Target, a Cro/CI family transcriptional regulator from Enterobacterales: MLKKTVINYFGGTVATAKVLNVSKSTVSLWEEVIPWKYALLIEKLTQKKLMLDVNLYQNKTIRTLKNNSI

Starting minibinder, 92 residues: SKEAKKALKKYKNKFKEVFKKSPGTEESAKEHVQIAKDAYNYFKKNFPEKKRLIQKLEVMKNQLKQEEEDFKKTGKEPGFTEEDADLFDLLL

Modelled complex:
Amino acid sequence: MLKKTVINYFGGTVATAKVLNVSKSTVSLWEEVIPWKYALLIEKLTQKKLMLDVNLYQNKTIRTLKNNSI
Amino acid sequence: SKEAKKALKKYKNKFKEVFKKSPGTEESAKEHVQIAKDAYNYFKKNFPEKKRLIQKLEVMKNQLKQEEEDFKKTGKEPGFTEEDADLFDLLL
């Protein structure tokens, strides 16, 4: 779930923080991909209008092995 | 179903008990990963029709495994709180 998608859906950083009942700084400090725990919460809150994309949360070690196996 | 909800509550309680016993340790991180794996395997076997639940459990187990690996390599503690057991309530 991309930070940009979430912020656009809720109408800004402050609005997003209010919906999630967290500080504005908590939302501001998110990287491009939001923490998986917030992605689960937002999927439930939005009734799947925003969905957690499994591919964004793949284990780095598993992805490395997959790329090297033929 | 009531059986699926009961099973999720059991895994939630296991997750909570690990946090109370040894928060922020490599051992607790390993135990959390194992609980998430056990839940994933249980629901995949016994409730294969609950596809979205199984996908969310897959994400949970993979993310917890990544946090365990990061802890081993860098000493960066997993960002778990007691409230993280409530994530099991978001799976339904």
């Amino acid at each position: 779930m991309l930070k940009k998608t979430v912020i656009n859906y809720f109408g800004g950083t402050v609005a997003t923080a209010k919906v999630l009942n967290v500080s504005k700084s908590t939302v501001s400090l998110w990287e491009e991909v939001i923490p998986w725990k917030y992605a689960l919460l937002i999927e439930k809150l939005t009734q799947k209008k925003l969905m957690l994309d499994v591919n964004l949360y793949q284990n780095k070690t598993i992805r490395t092995l997959k790329n090297n196996s033929i | 179903s009531k059986e699926a909800k009961k099973a999720l509550k059991k895994y939630k309680n296991k997750f909570k008990e690990v946090f109370k016993k040894s928060p922020g340790t490599e051992e607790s991180a390993k135990e959390h990963v194992q609980i998430a794996k056990d839940a994933y395997n249980y629901f995949k076997k016994n409730f294969p029709e609950k596809k979205r639940l199984i996908q969310k459990l897959e994400v949970m187990k993979n993310q917890l495994k990544q946090e365990e690996e990061d802890f081993k390599k860098t000493g960066k503690e997993p960002g778990f709180t007691e409230e993280d057991a409530d994530l099991f309530d978001l799976l339904l």

The target site comprises helical residues Trp36, Lys37, Leu40, Leu41, Glu43, Lys44, Val54 and Tyr57, and loop residues Lys48, Met51, Leu52, Asn59 and Lys60. The binder meets it mainly through helices 3 and 4. All structures and effects on binding here are computed, and none has been tested experimentally.

Substitutions always refer to the binder. Each design is built on, and compared with, the running best, initially the starting sequence.

## Design 1

With Lys56Arg, Asn62Lys and Leu90Met, predicted affinity decreases sharply. Originally, Lys56 forms a salt bridge with target Glu43, Asn62 shares a backbone hydrogen bond with target Asn59, and Leu90 rests against target Leu40, Leu41 and Lys44. The new complex cannot be modeled reliably, so the cause remains open.

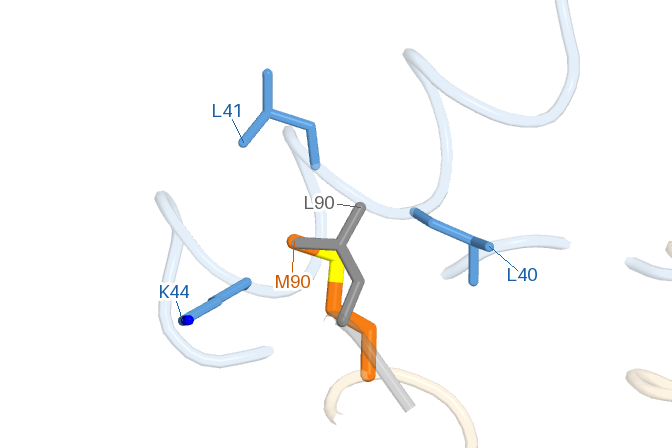
Leu90Met beside target Leu40, Leu41 and Lys44, with the old side chain gray, the new one orange and target residues blue. Here and below, any dashes link polar atoms that lie close in one sampled model; the description keeps to bonds found in a majority of the models.

## Design 2

Pro23Gly, Leu64Met and Leu90Tyr increase predicted affinity and are carried forward. Loop position 23 stays off the interface. Met64, like the leucine, lies against target Trp36, which binder Glu67 now also packs against. On helix 4, Tyr90 keeps the leucine's partners, target Leu40, Leu41 and Lys44. Its ring may cover them better, though the credit cannot be divided.

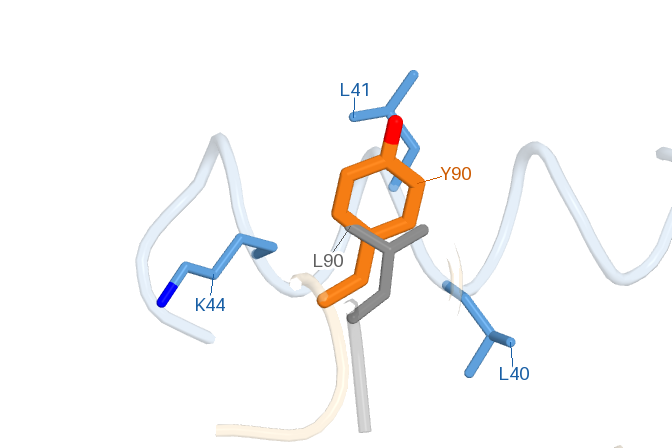
Leu90Tyr with target Leu40, Leu41 and Lys44.

## Design 3

Predicted affinity increases with Glu27Thr, Asp70Glu and Phe71Ala, giving a new running best. Position 27 is in helix 2 and the others in helix 3. None touches the target consistently before or after, so the contacts do not explain the gain.

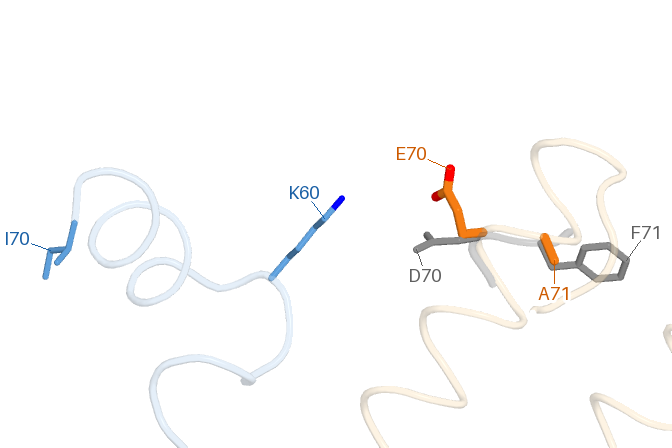
Asp70Glu and Phe71Ala with target Lys60 and Ile70.

## Design 4

Asp84Tyr, Leu87Phe and Asp89Glu, all in helix 4, bring a large decrease in predicted affinity. Tyr84 packs against target Trp36 and Lys37 but cannot replace the aspartate's salt bridge to Lys37. Phe87 loses the leucine's contact with Trp36, while position 89 still only grazes target Lys44. Leaving Lys37 without its charged partner is one plausible cost.

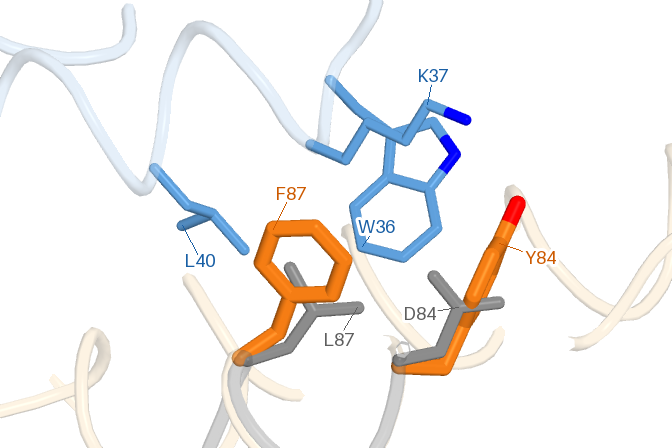
Leu87Phe and Asp84Tyr with target Trp36, Lys37 and Leu40.

## Design 5

Gly79Val alone increases predicted affinity and joins the running best. The glycine's backbone hydrogen bond to target Lys37 disappears, and the valine makes no lasting target contact. However, binder Glu67 gains a salt bridge to that lysine. The benefit may be indirect, with a less flexible loop favoring this pairing.

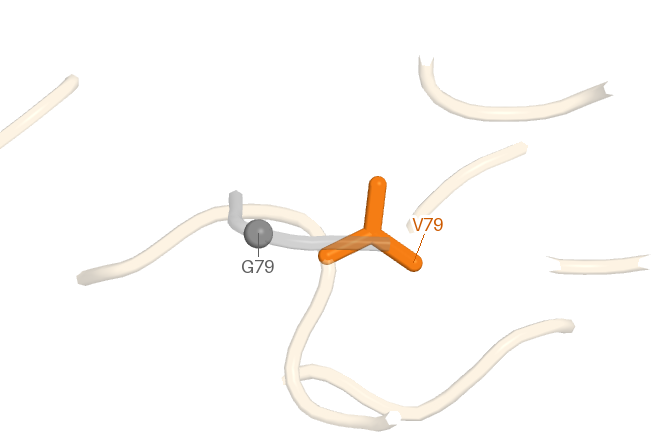
Gly79Val, with no target residue close enough to draw.

## Design 6

For Phe19Ala, Arg52Tyr and Phe80Tyr, predicted affinity decreases. Arg52, on helix 3, forms a salt bridge with target Glu43, packs against target Met51 and hydrogen-bonds to the backbone of target Leu52. Tyrosine keeps these partners but offers Glu43 a neutral hydrogen bond, probably a poorer match. Tyr80 leans more on target Lys37, yet binder Glu67 loses its salt bridge there. Position 19 stays off the interface.

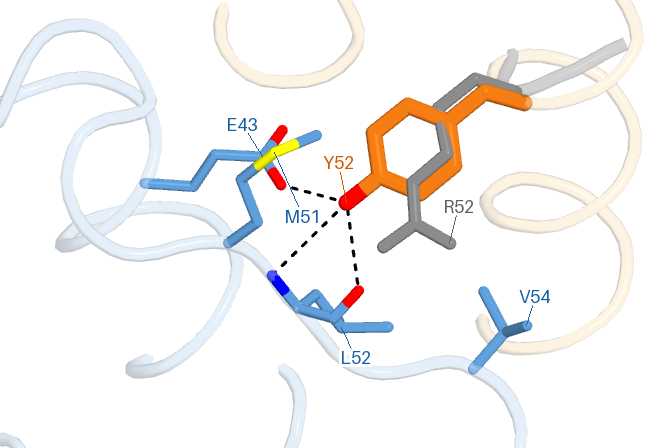
Arg52Tyr with target Glu43, Met51, Leu52 and Val54, the old binder superimposed on the new pose.

## Design 7

Predicted affinity decreases steeply with Glu67Val, Leu87Pro and Leu91Lys. In the running best, Glu67 and Leu87 both engage target Trp36 and Lys37, and Leu91 touches target Leu40. No dependable binding arrangement emerges for the new design. Removing the carboxylate, putting proline in helix 4 and adding charge beside a leucine could each contribute.

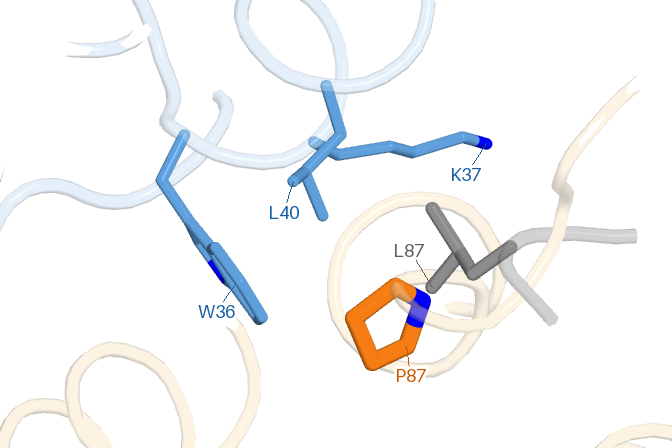
Leu87Pro with target Trp36, Lys37 and Leu40.

## Design 8

Arg52Phe, Met60Ile and Tyr90Ile greatly decrease predicted affinity. Phe52 keeps none of the arginine's contacts, and the smaller Ile90 no longer reaches target Leu41. Ile60 adds target Leu40 to the methionine's contact with target Trp36, but any benefit appears outweighed.

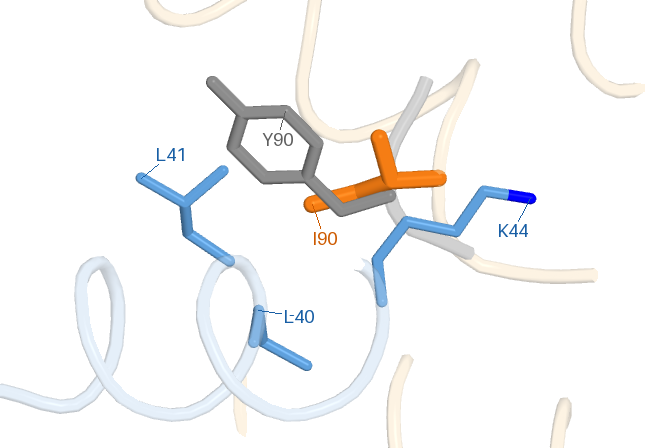
Tyr90Ile with target Leu40, Leu41 and Lys44.

## Design 9

Arg52Ile by itself causes a large decrease in predicted affinity. Short and nonpolar, isoleucine loses the links to target Glu43, Met51 and Leu52. Neighbors shift too: binder Val59 leaves target Leu52, and binder Lys56 sits near the like-charged target Lys48. Arginine thus seems to organize this end of the interface.

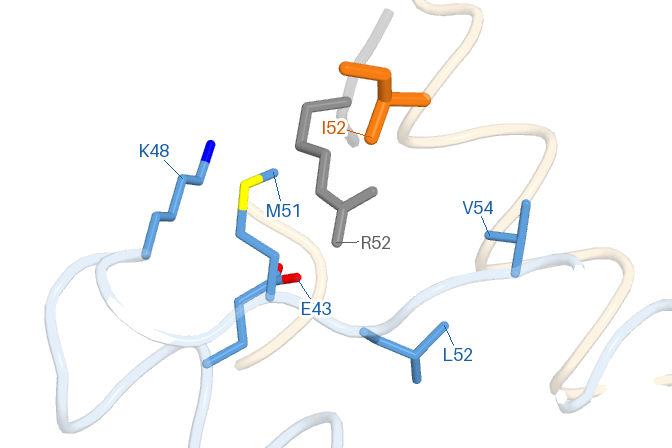
Arg52Ile with target Glu43, Lys48, Met51, Leu52 and Val54.

## Design 10

With Tyr90Asn, predicted affinity decreases. Asparagine still touches target Leu40, Leu41 and Lys44, but a small polar amide probably covers them less well than a ring. Binder Asp89 gains a backbone hydrogen bond with Lys44, while binder Glu67 loses its salt bridge to target Lys37.

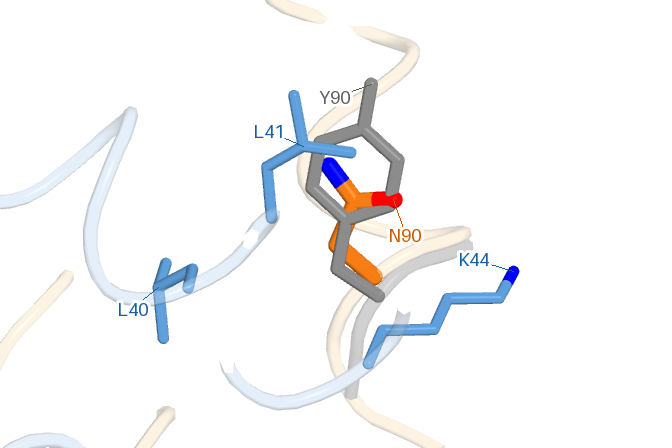
Tyr90Asn with target Leu40, Leu41 and Lys44.

## Design 11

Glu67Phe, Glu70Trp and Asp84Trp produce a steep decrease in predicted affinity. In the running best, Glu67 and Asp84 pair with target Lys37, and Glu70 by now pairs with target Lys60. These salt bridges vanish and the binder shifts: Trp70 meets target Ile62, Phe67 brushes target Ile62 and Leu65, and Trp84 loses contact. The acids may help hold the binder in register.

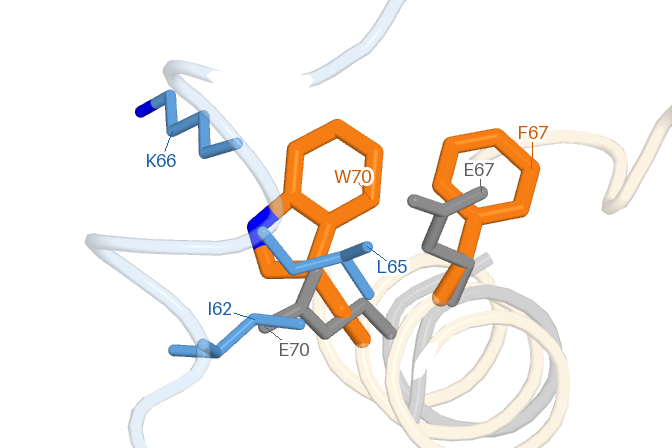
Glu67Phe and Glu70Trp with target Ile62, Leu65 and Lys66, the old binder superimposed on the new pose.

## Design 12

Predicted affinity decreases greatly under Arg52Phe, Asn62Gln and Tyr90Asn. Phe52 again gives up the arginine's interactions, and Gln62 merely skims target Gln58. Asn90 keeps the tyrosine's partners but is already unfavorable alone. The further drop plausibly reflects the missing arginine.

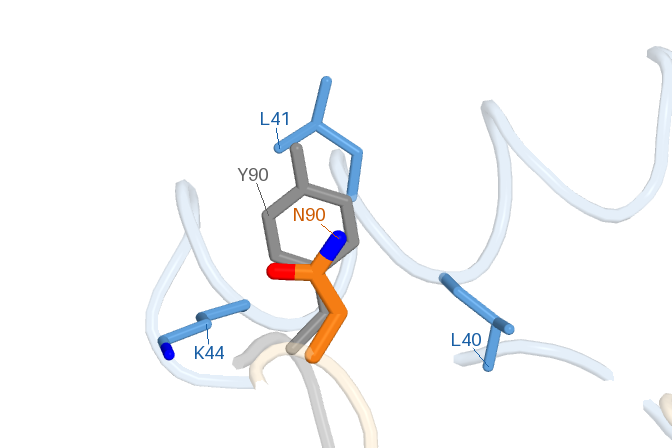
Tyr90Asn with target Leu40, Leu41 and Lys44.

## Design 13

Together, Arg52Ala, Gln66Glu and Leu87Val decrease predicted affinity. Ala52 falls short of the target, and Glu66 trades the glutamine's packing on target Lys60 for a faint touch on target Asn59. Val87 retains target Trp36 and Lys37. Losing arginine is the likeliest cost, though the contacts leave unclear why the drop is milder than with isoleucine.

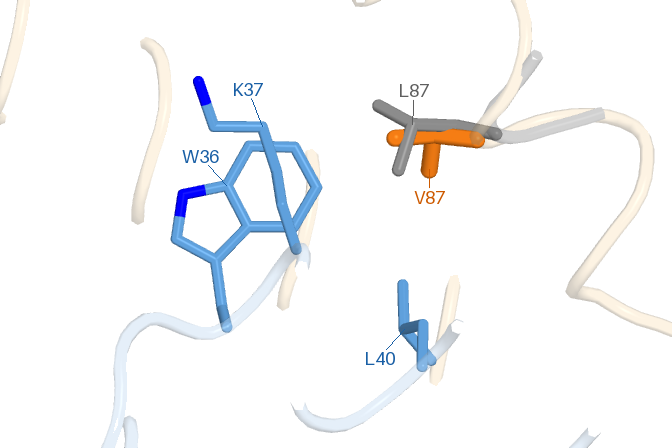
Leu87Val with target Trp36, Lys37 and Leu40.

## Design 14

A large decrease in predicted affinity follows Arg52His, Lys56Arg and Asp84Glu. His52 hydrogen-bonds to target Glu43 and touches target Lys48, but leaves target Met51 and Leu52. Arg56 keeps the lysine's salt bridge to Glu43 and takes over the backbone bond to Leu52, while Glu84 still pairs with target Lys37. Binder Val59 loses target Tyr57. Apparently, an arginine one helical turn away does not replace Arg52 in this combination.

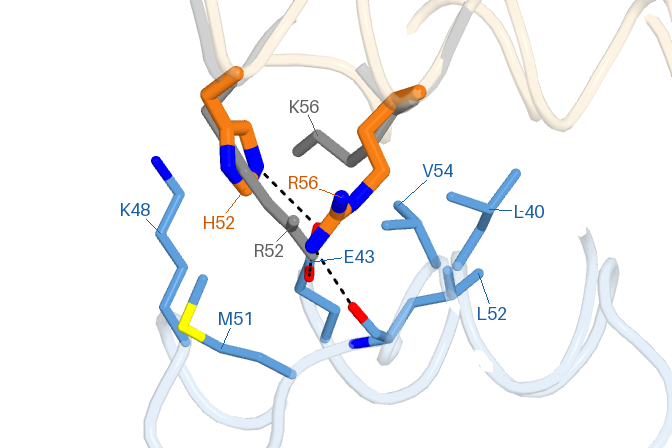
Lys56Arg and Arg52His with target Leu40, Glu43, Lys48, Met51, Leu52 and Val54.

## Design 15

Arg52Gln, Glu70Tyr and Asp89Glu decrease predicted affinity. Gln52 only grazes target Lys48 and Met51, Tyr70 makes no stable contact, and position 89 remains marginal. The substitutions at 52 and 70 remove salt bridges to target Glu43 and Lys60, respectively, and either loss could matter.

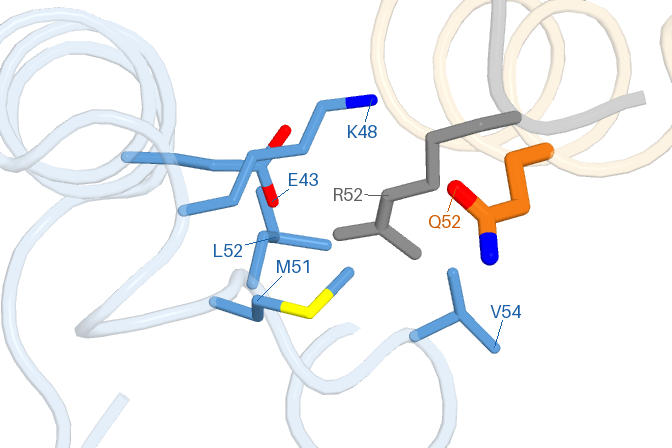
Arg52Gln with target Glu43, Lys48, Met51, Leu52 and Val54.

## Design 16

Predicted affinity decreases with Tyr90Glu. Glutamate touches the same target residues, Leu40, Leu41 and Lys44, without forming a salt bridge to the lysine. As with asparagine, binder Asp89 gains a backbone hydrogen bond to Lys44. This patch seems to prefer broad, largely nonpolar cover to a complementary charge.

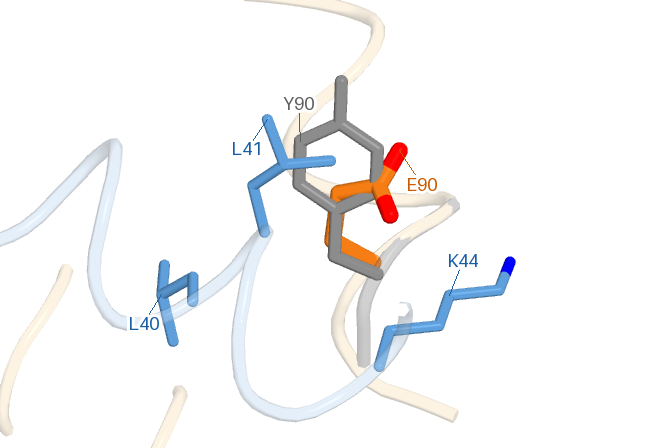
Tyr90Glu with target Leu40, Leu41 and Lys44.

## Design 17

Gln66Glu leaves predicted affinity essentially unchanged and is not kept. On helix 3, glutamate preserves the packing against target Lys60, adds a hydrogen bond to its backbone and touches target Asn59. These extra contacts bring no evident gain, perhaps because water competes for such polar groups.

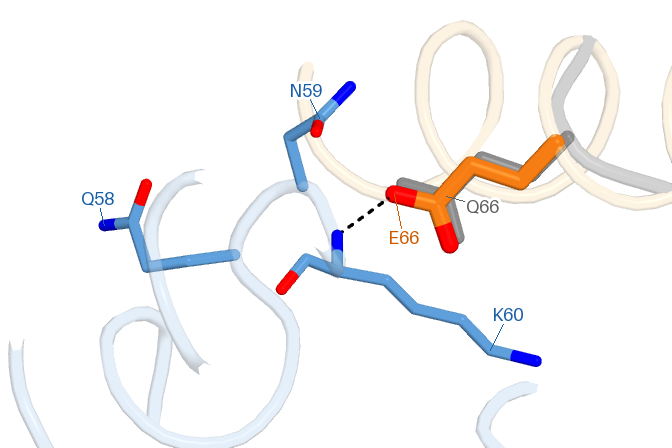
Gln66Glu with target Gln58, Asn59 and Lys60.

## The resulting binder

Design 5 is the overall best, with a confidently modeled interface and much higher predicted affinity than the start. It carries Pro23Gly, Glu27Thr, Leu64Met, Asp70Glu, Phe71Ala, Gly79Val and Leu90Tyr.

Final sequence: SKEAKKALKKYKNKFKEVFKKSGGTETSAKEHVQIAKDAYNYFKKNFPEKKRLIQKLEVMKNQMKQEEEEAKKTGKEPVFTEEDADLFDYLL

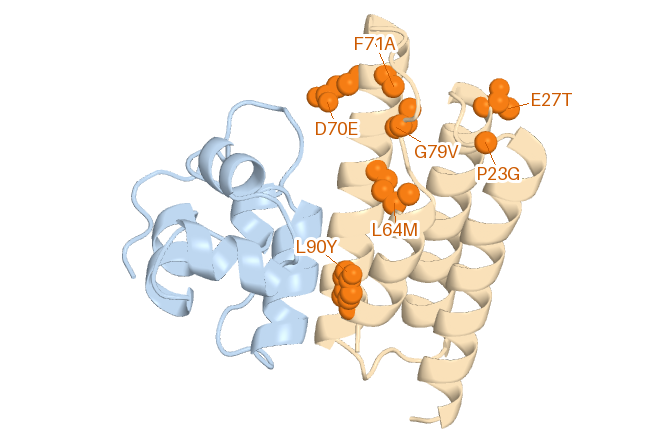
The final complex, with the target pale blue, the binder pale orange and side chains that differ from the start as orange spheres.

The predictions favor a nonpolar center flanked by matched charges. Binder Met60, Met64 and Leu87 cover target Trp36, Val59 meets target Leu52, Val54 and Tyr57, and Leu91 meets target Leu40. At position 90, tyrosine outperforms asparagine and glutamate against target Leu40, Leu41 and Lys44.

Target Glu43 is best served by binder Arg52 beside Lys56, and every design replacing that arginine has lower predicted affinity. Acids at binder positions 67 and 84 face target Lys37, and Glu70 faces target Lys60, although their replacements appear only in combinations. Valine is preferred to glycine at loop position 79.

The predictions argue against replacing Arg52, putting small polar or acidic side chains at 90 and, less directly, exchanging the lysine-facing acids for aromatics or placing proline in helix 4.